# Mutating an antibody Fv against an archaeal elongation factor Tu-type domain

The target is an elongation factor Tu-type domain-containing protein from Archaea: MVYPGRLLYLKDHTFRAKGPAIVGMRVVAGRVHIGQRIMKLDGTPVGQIKSLRTRDSEDVKQGVEGDELAVAVRGPTVGRHIEELDEFYVDVPESHAKRLKNIELDSKEQEILDELIKLHRKENHFWGR

The starting Fv, with its heavy chain (HC) and light chain (LC) each numbered sequentially: VH: QVQLVQSGAEVKKPGSSVKVSCKASGYTFDLYNIHWVRQAPGQGLEWIGWIAPLDNYTEYNEKFKGKATITADESTNTAYMELSSLRSEDTAVYYCARQEFGRTLEYWGQGTLVTVSS VL: DIQMTQSPSTLSASVGDRVTITCRSSQSLLLSDGENYLEWYQQKPGKAPKLLIYKASNLESGVPARFSGSGSGTEFTLTISSLQPDDFATYYCFQYLKRPFTFGQGTKVEVK

Modelled complex:
Amino acid sequence: MVYPGRLLYLKDHTFRAKGPAIVGMRVVAGRVHIGQRIMKLDGTPVGQIKSLRTRDSEDVKQGVEGDELAVAVRGPTVGRHIEELDEFYVDVPESHAKRLKNIELDSKEQEILDELIKLHRKENHFWGR
Amino acid sequence: QVQLVQSGAEVKKPGSSVKVSCKASGYTFDLYNIHWVRQAPGQGLEWIGWIAPLDNYTEYNEKFKGKATITADESTNTAYMELSSLRSEDTAVYYCARQEFGRTLEYWGQGTLVTVSS
Amino acid sequence: DIQMTQSPSTLSASVGDRVTITCRSSQSLLLSDGENYLEWYQQKPGKAPKLLIYKASNLESGVPARFSGSGSGTEFTLTISSLQPDDFATYYCFQYLKRPFTFGQGTKVEVK
Repeated sequence: MVYPGRLLYLKDHTFRAKGPAIVGMRVVAGRVHIGQRIMKLDGTPVGQIKSLRTRDSEDVKQGVEGDELAVAVRGPTVGRHIEELDEFYVDVPESHAKRLKNIELDSKEQEILDELIKLHRKENHFWGR
Repeated sequence: QVQLVQSGAEVKKPGSSVKVSCKASGYTFDLYNIHWVRQAPGQGLEWIGWIAPLDNYTEYNEKFKGKATITADESTNTAYMELSSLRSEDTAVYYCARQEFGRTLEYWGQGTLVTVSS
Repeated sequence: DIQMTQSPSTLSASVGDRVTITCRSSQSLLLSDGENYLEWYQQKPGKAPKLLIYKASNLESGVPARFSGSGSGTEFTLTISSLQPDDFATYYCFQYLKRPFTFGQGTKVEVK
């Protein structure tokens, strides 16, 4: 199950600009997991999370609210596709969004899900129904 | 524990160059930016620039472009700053410092005095 | 470039005094993430600077609780609630909002 998440690309935390981009991010709400795709807050696709590392350089599979992680993302180049202080949503697949409607989410997770549905419905009015 | 150990003091003649080293230990070198800061005798602190060691990605204070070159060697966990075309006004203590998530210069090297005199 | 101006340049004080140092930036240090990109450092002669306060008001681990930071935007304050012998030093504010990052000129706190 892919849960809602919101990430902030931290200032001055660019470790690798490309191939994959490796940058410092804070999980500002919800959660994030390796393998998930992320998008900008306007819905623009960004890429796929390849790895998450803690401050102690330990690989982890998931980040939760408040975590600050080195995030490897396949797809973007820093300065071209993403830049410092960009925020991202975890791109929840439509089938997962339908199932999440039957699950109690915290208020921040619910807000993210509502925004994802709104964004996707701009192109598909019935998305997530 | 996180440690930054810098190379020893240098006495140089005008027109020469110097390369100051900053050897890091106690953490994963490539995930933390290393900053360089100088302090001329009796003066305040000036930011020179920083490096992200993983990709040798650097940013410089424009004042020091052409004067300072910052590099890093992941294999030895060491950052370097080379100062070229030394002049007397380059006399200062040069510090390296490690950037930390959510704050900046938490861990500092002991400083390296570079003295430029004829 | 963002210019950082501290006042006073020198401060004479006694053990037990409340000490206040101000720092003014030429541009707001408050960013869209809700954080002020301002730090305070302590430096003693012959030693590297020591981080005291980050993001304007957060106390660094191991720093005594008598130190506090406040302010937002363009005006910031470092306060020492009851000065101790170990606190006679020079204090610098530092902005890390925009490159080049810049320090204030410093405030020397010395024995009265």

All structures and binding outcomes here are computed, not measured.

## HC p.Asn33His

Histidine at this CDR-H1 position leaves predicted binding about the same. Asn33 hydrogen-bonds to the backbone of target Asp12, whereas histidine bonds to the backbone of target Thr14 and rests against Phe15. HC Asp55 gains a hydrogen bond, while HC Leu31 and Phe101 lose some packing. The changes appear to cancel, and the starting design remains the running best.

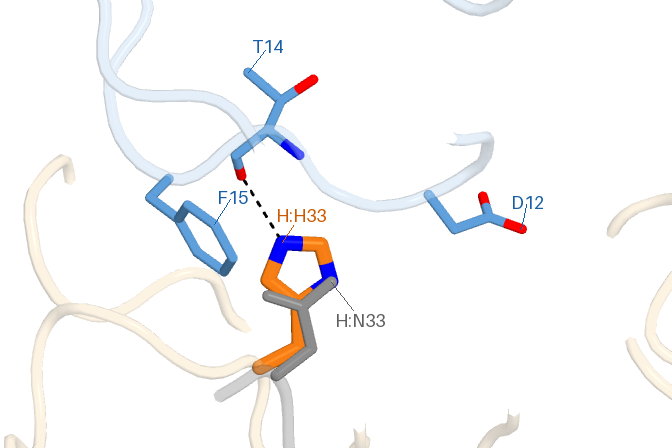
HC p.Asn33His near target Asp12, Thr14 and Phe15, with the old side chain gray, the new one orange and target residues blue. Throughout, dashed lines are the polar contacts of just the one model drawn; only those that persist from model to model count as bonds in the text.

## LC p.Leu31Phe

This CDR-L1 mutant is a far poorer predicted binder. Leu31 nestles against target Lys11 and Leu85, but with phenylalanine the complex cannot be modelled reliably. Both side chains are hydrophobic, so the trouble may be shape: a broad, rigid ring may not fit where a branched chain does.

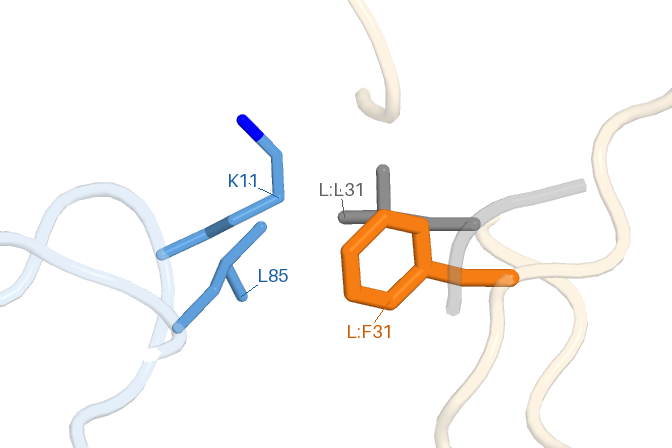
LC p.Leu31Phe beside target Lys11 and Leu85.

## HC p.Tyr32Glu

With glutamate here in CDR-H1, the modelled interface deteriorates. Tyr32 hydrogen-bonds to the backbone of target Arg55, and the mutant has no dependable docking position. An acid near an arginine looks attractive, but it probably cannot replace the tyrosine's ring and hydrogen-bond donor.

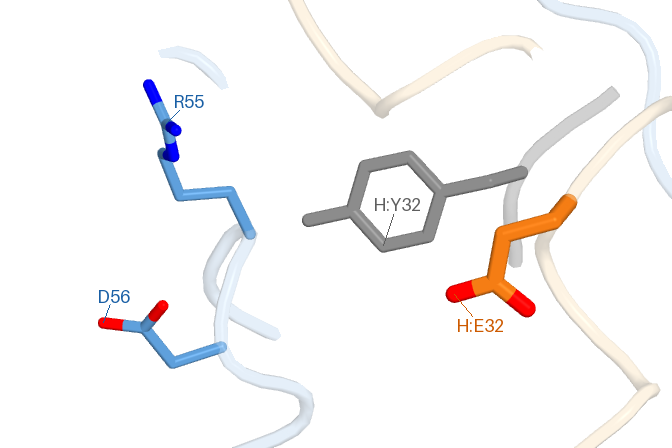
HC p.Tyr32Glu with target Arg55 and Asp56.

## HC p.Asn33Lys

The predicted effect of lysine at this CDR-H1 site is strongly negative. Where asparagine bonds to the backbone of target Asp12, lysine leaves the binding geometry uncertain. Since histidine is tolerated, the site seems to suit a compact polar group better than a long, charged one.

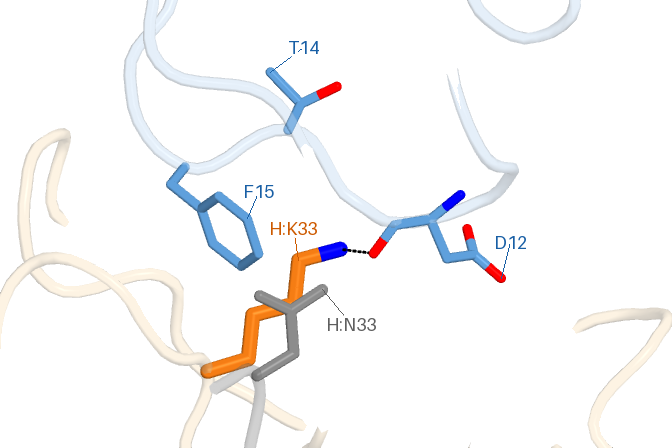
HC p.Asn33Lys near target Asp12, Thr14 and Phe15.

## LC p.Tyr37Trp

This CDR-L1 mutant is expected to be a weaker binder. Tyr37 lies against target Lys11, and aromatic rings often make good partners for lysine, yet the tryptophan mutant cannot be placed with confidence. The larger ring may fit poorly, or the tyrosine's hydroxyl may be missed.

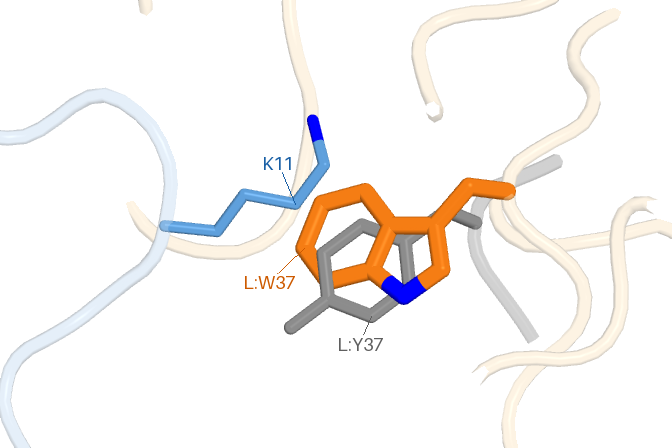
LC p.Tyr37Trp next to target Lys11.

## HC p.Phe101Pro

Proline in CDR-H3 makes a much poorer predicted binder. Phe101 sits among target His13, Phe15, Arg55, Glu68 and Leu69, where loops meet a strand. The mutant yields no trustworthy complex, probably because proline removes the ring filling this pocket, and it may also distort the CDR.

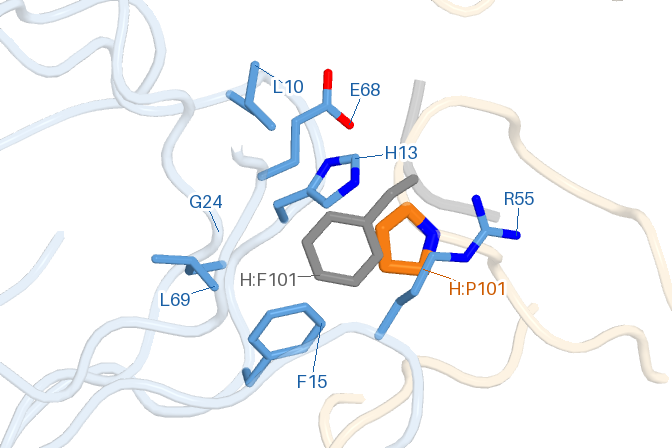
HC p.Phe101Pro amid target residues including His13, Phe15, Arg55, Glu68 and Leu69.

## LC p.Tyr37Phe

The modelled interface deteriorates sharply with this small CDR-L1 change. The ring that meets target Lys11 remains, but no reliable binding arrangement emerges. Both phenylalanine and tryptophan lack the hydroxyl, suggesting that it matters, although the tyrosine's contacts with the target do not show why.

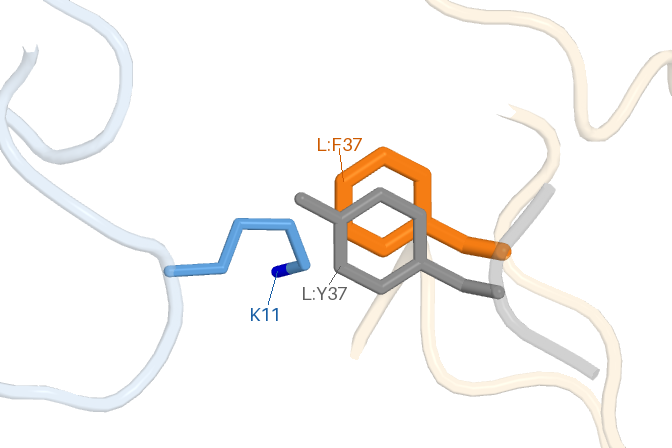
LC p.Tyr37Phe next to target Lys11.

## LC p.Leu97Ala

This CDR-L3 mutant is expected to be a much stronger binder. Position 97 hydrogen-bonds to target Lys11 through its own backbone, so alanine keeps the bond.

The differences lie elsewhere. HC Thr28 gains a hydrogen bond to the backbone of target Asp56, HC Leu31 reaches target Ala70, and HC Tyr32 settles against target Arg55. Meanwhile, HC Leu54 loses touch with target Arg16, as does HC Phe101 with target Leu69. Removing bulk may let the whole Fv seat itself better. The mutant becomes the running best.

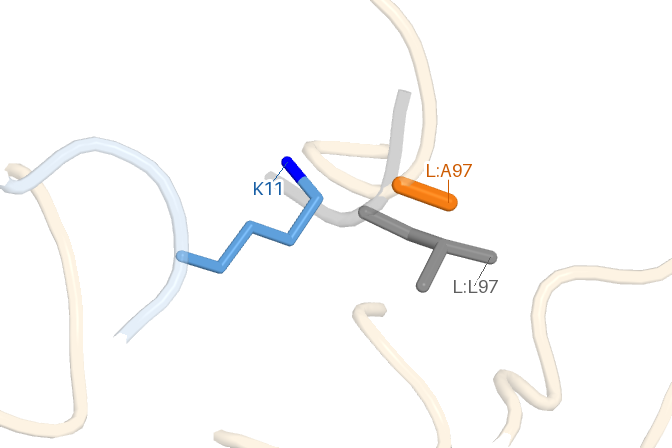
LC p.Leu97Ala beside target Lys11.

## HC p.Leu54Val

Shortening this CDR-H2 side chain has a negative predicted effect relative to the new running best. Leu54 covers target Phe15 and Ile22, while valine only grazes Phe15 and Arg16. HC Leu31 also loses contact with target Phe15. Valine is hydrophobic but apparently too short for this patch.

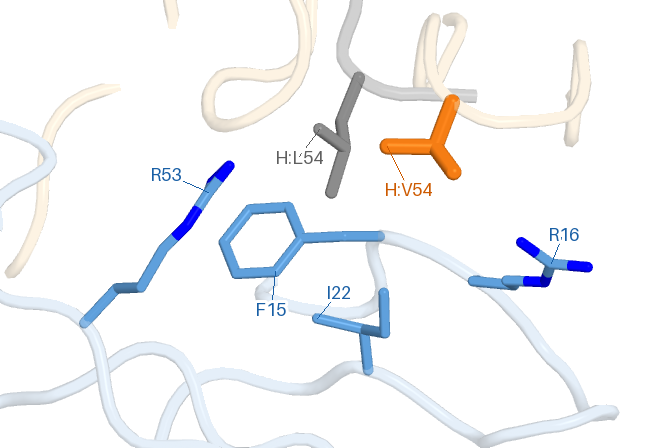
HC p.Leu54Val with target Phe15, Arg16, Ile22 and Arg53.

## LC p.Ser32Asp

Aspartate at this CDR-L1 position gives a poorer predicted binder. Ser32 just brushes target Leu85. The aspartate makes no lasting contact, and neighbouring LC Asp33 comes away from that leucine too. Adjacent negative charges beside a hydrophobic residue may unsettle the loop.

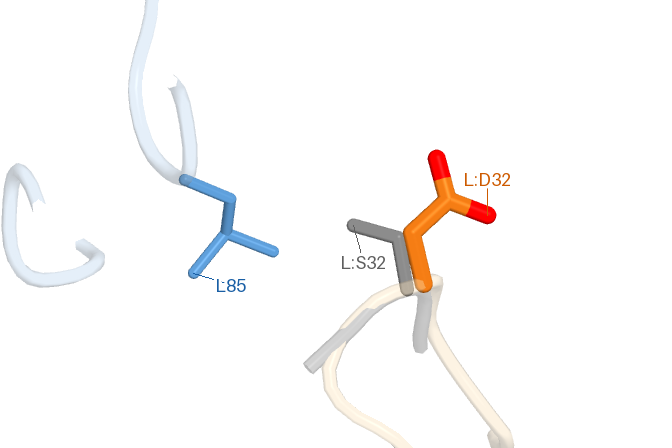
LC p.Ser32Asp near target Leu85.

## HC p.Phe101Lys

This CDR-H3 mutant is expected to bind far more weakly. In the running best, Phe101 touches target Leu10, His13, Arg55 and Glu68, but with lysine the docking becomes uncertain. Although target Glu68 offers an opposite charge, Arg55 is also close. As with proline, losing the aromatic surface is a likely cost.

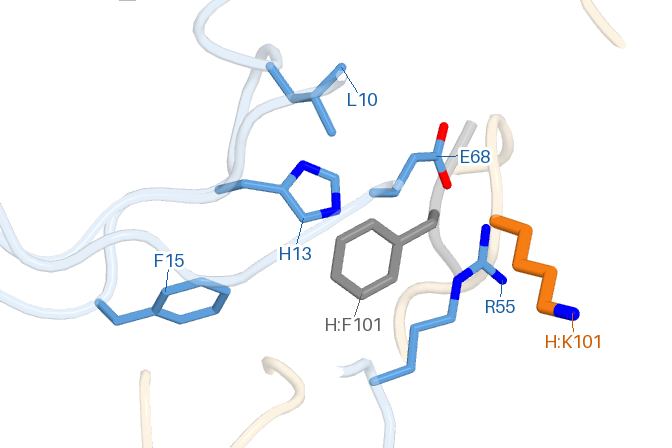
HC p.Phe101Lys laid onto the earlier design's pose, with target Leu10, His13, Phe15, Arg55 and Glu68.

## HC p.Leu54Glu

With glutamate in this CDR-H2 position, the modelled interface deteriorates. Like leucine, it reaches target Phe15 and Ile22, and it adds a salt bridge to target Arg53. HC Qln99's neighbourhood also shifts, bringing it against target Asp12. The added contacts do not explain the decline, but placing a charge on a hydrophobic patch may cost more than the bridge repays.

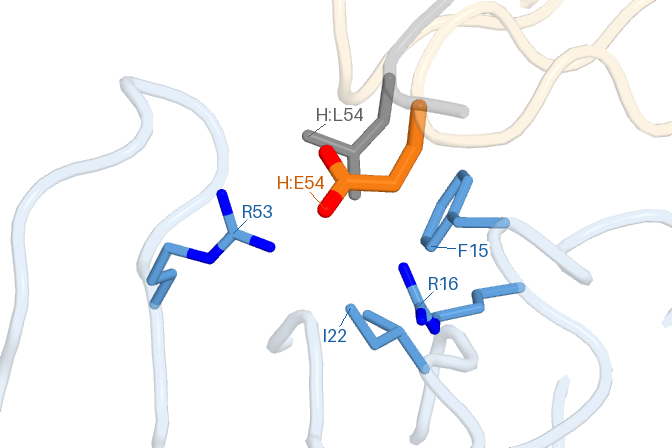
HC p.Leu54Glu with target Phe15, Arg16, Ile22 and Arg53.

## HC p.Glu106Asp

The predicted effect of shortening this CDR-H3 acid is positive. Neither glutamate nor aspartate makes steady contact with the target, so the contacts cannot account for the gain. An indirect effect on the loop's shape is possible. The mutation joins LC p.Leu97Ala in the running best.

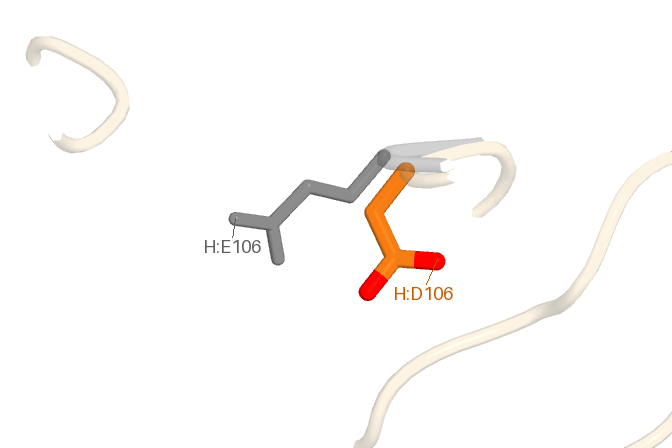
HC p.Glu106Asp, with no target residue close enough to be drawn.

## HC p.Leu54Asp

This CDR-H2 mutant is a far poorer predicted binder. Leucine's packing against target Phe15 and Ile22 gives way to glancing contact with them and Arg16. CDR-H1 loosens too: HC Thr28, Asp30 and Leu31 lose contacts with target Asp56, Ser57 and Phe15, respectively. Aspartate seems to combine the drawbacks of valine and glutamate, being both short and charged.

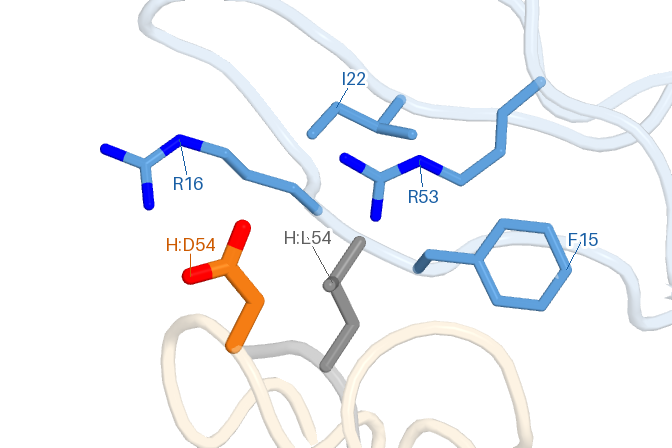
HC p.Leu54Asp with target Phe15, Arg16, Ile22 and Arg53.

## HC p.Asp30His

Histidine here in CDR-H1 has a strongly negative predicted effect. In the running best, Asp30 forms a salt bridge with target Arg53 and a hydrogen bond with target Ser57. The mutant cannot be docked convincingly, plausibly because histidine lacks the negative charge that complements the arginine.

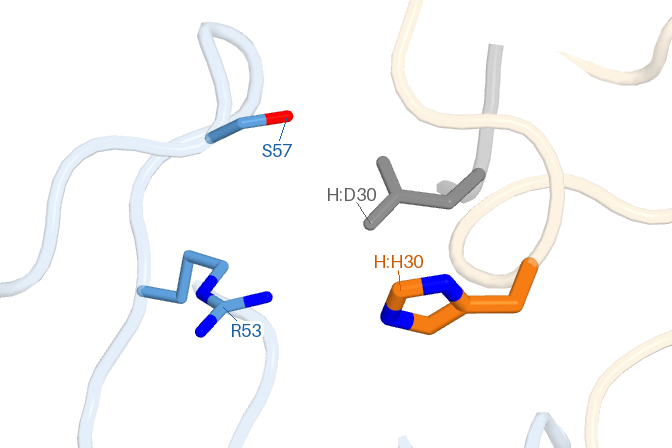
HC p.Asp30His near target Arg53 and Ser57.

## HC p.Phe101Trp

With tryptophan in CDR-H3, the modelled interface improves. It retains phenylalanine's contacts with target His13, Phe15, Arg55 and Glu68, and also touches Leu10 and the strand residues Gly24, Leu69 and Ala70. The larger ring appears to fill the pocket more completely, helped by the room that glycine and alanine leave. This mutation is carried forward.

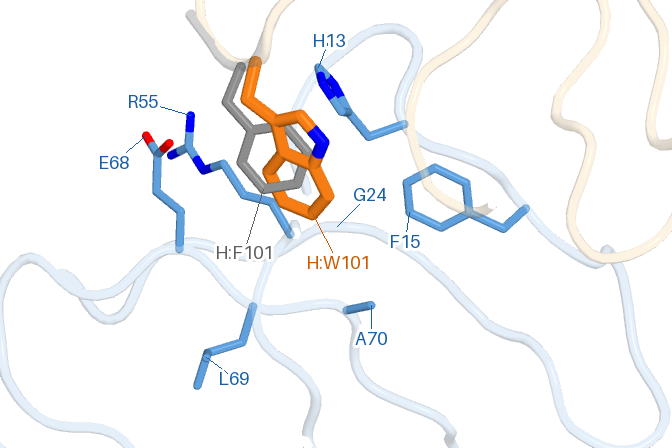
HC p.Phe101Trp among target His13, Phe15, Gly24, Arg55, Glu68, Leu69 and Ala70.

## The final design

The best design overall combines LC p.Leu97Ala, HC p.Glu106Asp and HC p.Phe101Trp. It is expected to be a much stronger binder than the starting Fv, and its interface is modelled with confidence.

Its sequence is: VH: QVQLVQSGAEVKKPGSSVKVSCKASGYTFDLYNIHWVRQAPGQGLEWIGWIAPLDNYTEYNEKFKGKATITADESTNTAYMELSSLRSEDTAVYYCARQEWGRTLDYWGQGTLVTVSS VL: DIQMTQSPSTLSASVGDRVTITCRSSQSLLLSDGENYLEWYQQKPGKAPKLLIYKASNLESGVPARFSGSGSGTEFTLTISSLQPDDFATYYCFQYAKRPFTFGQGTKVEVK

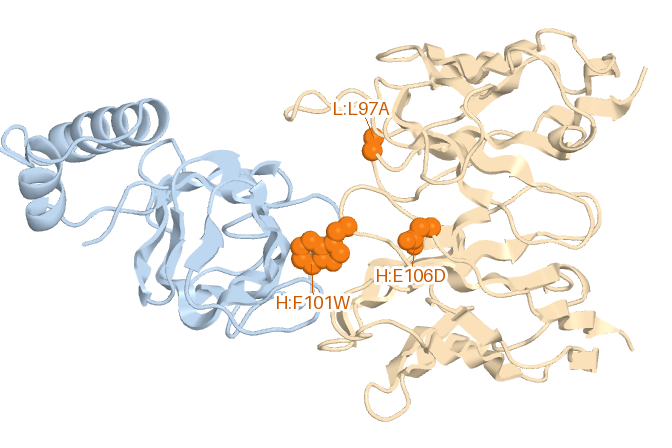
The final complex, with the target pale blue, the binder pale orange and the side chains that differ from the start as orange spheres.

## What this target wants from a binder

The predictions favor a large aromatic residue at HC 101, with tryptophan the best of those tried, in the pocket around target His13, Phe15, Gly24 and Ala70. They also favor leucine at HC 54, long and nonpolar enough to cover target Phe15 and Ile22. In CDR-H1, they prefer aspartate at HC 30, tyrosine at HC 32 beside target Arg55, and asparagine or histidine at HC 33 to meet the target's backbone.

Around target Lys11 and Leu85, the preferred residues are leucine at LC 31, serine at LC 32 and tyrosine at LC 37. A small alanine suits LC 97, whose backbone supplies the hydrogen bond. Aspartate is favored at HC 106, though it makes no steady contact.

The final model also holds salt bridges that no mutant probes: HC Asp55 with target Arg16, HC Glu100 with target Arg55, and LC Arg99 with target Asp12 and Glu84.

The predictions argue against charges at hydrophobic sites, even with an opposite charge nearby, and against shortening side chains that provide packing. They also disfavor lysine at HC 33 and swapping in other aromatic rings beside target Lys11.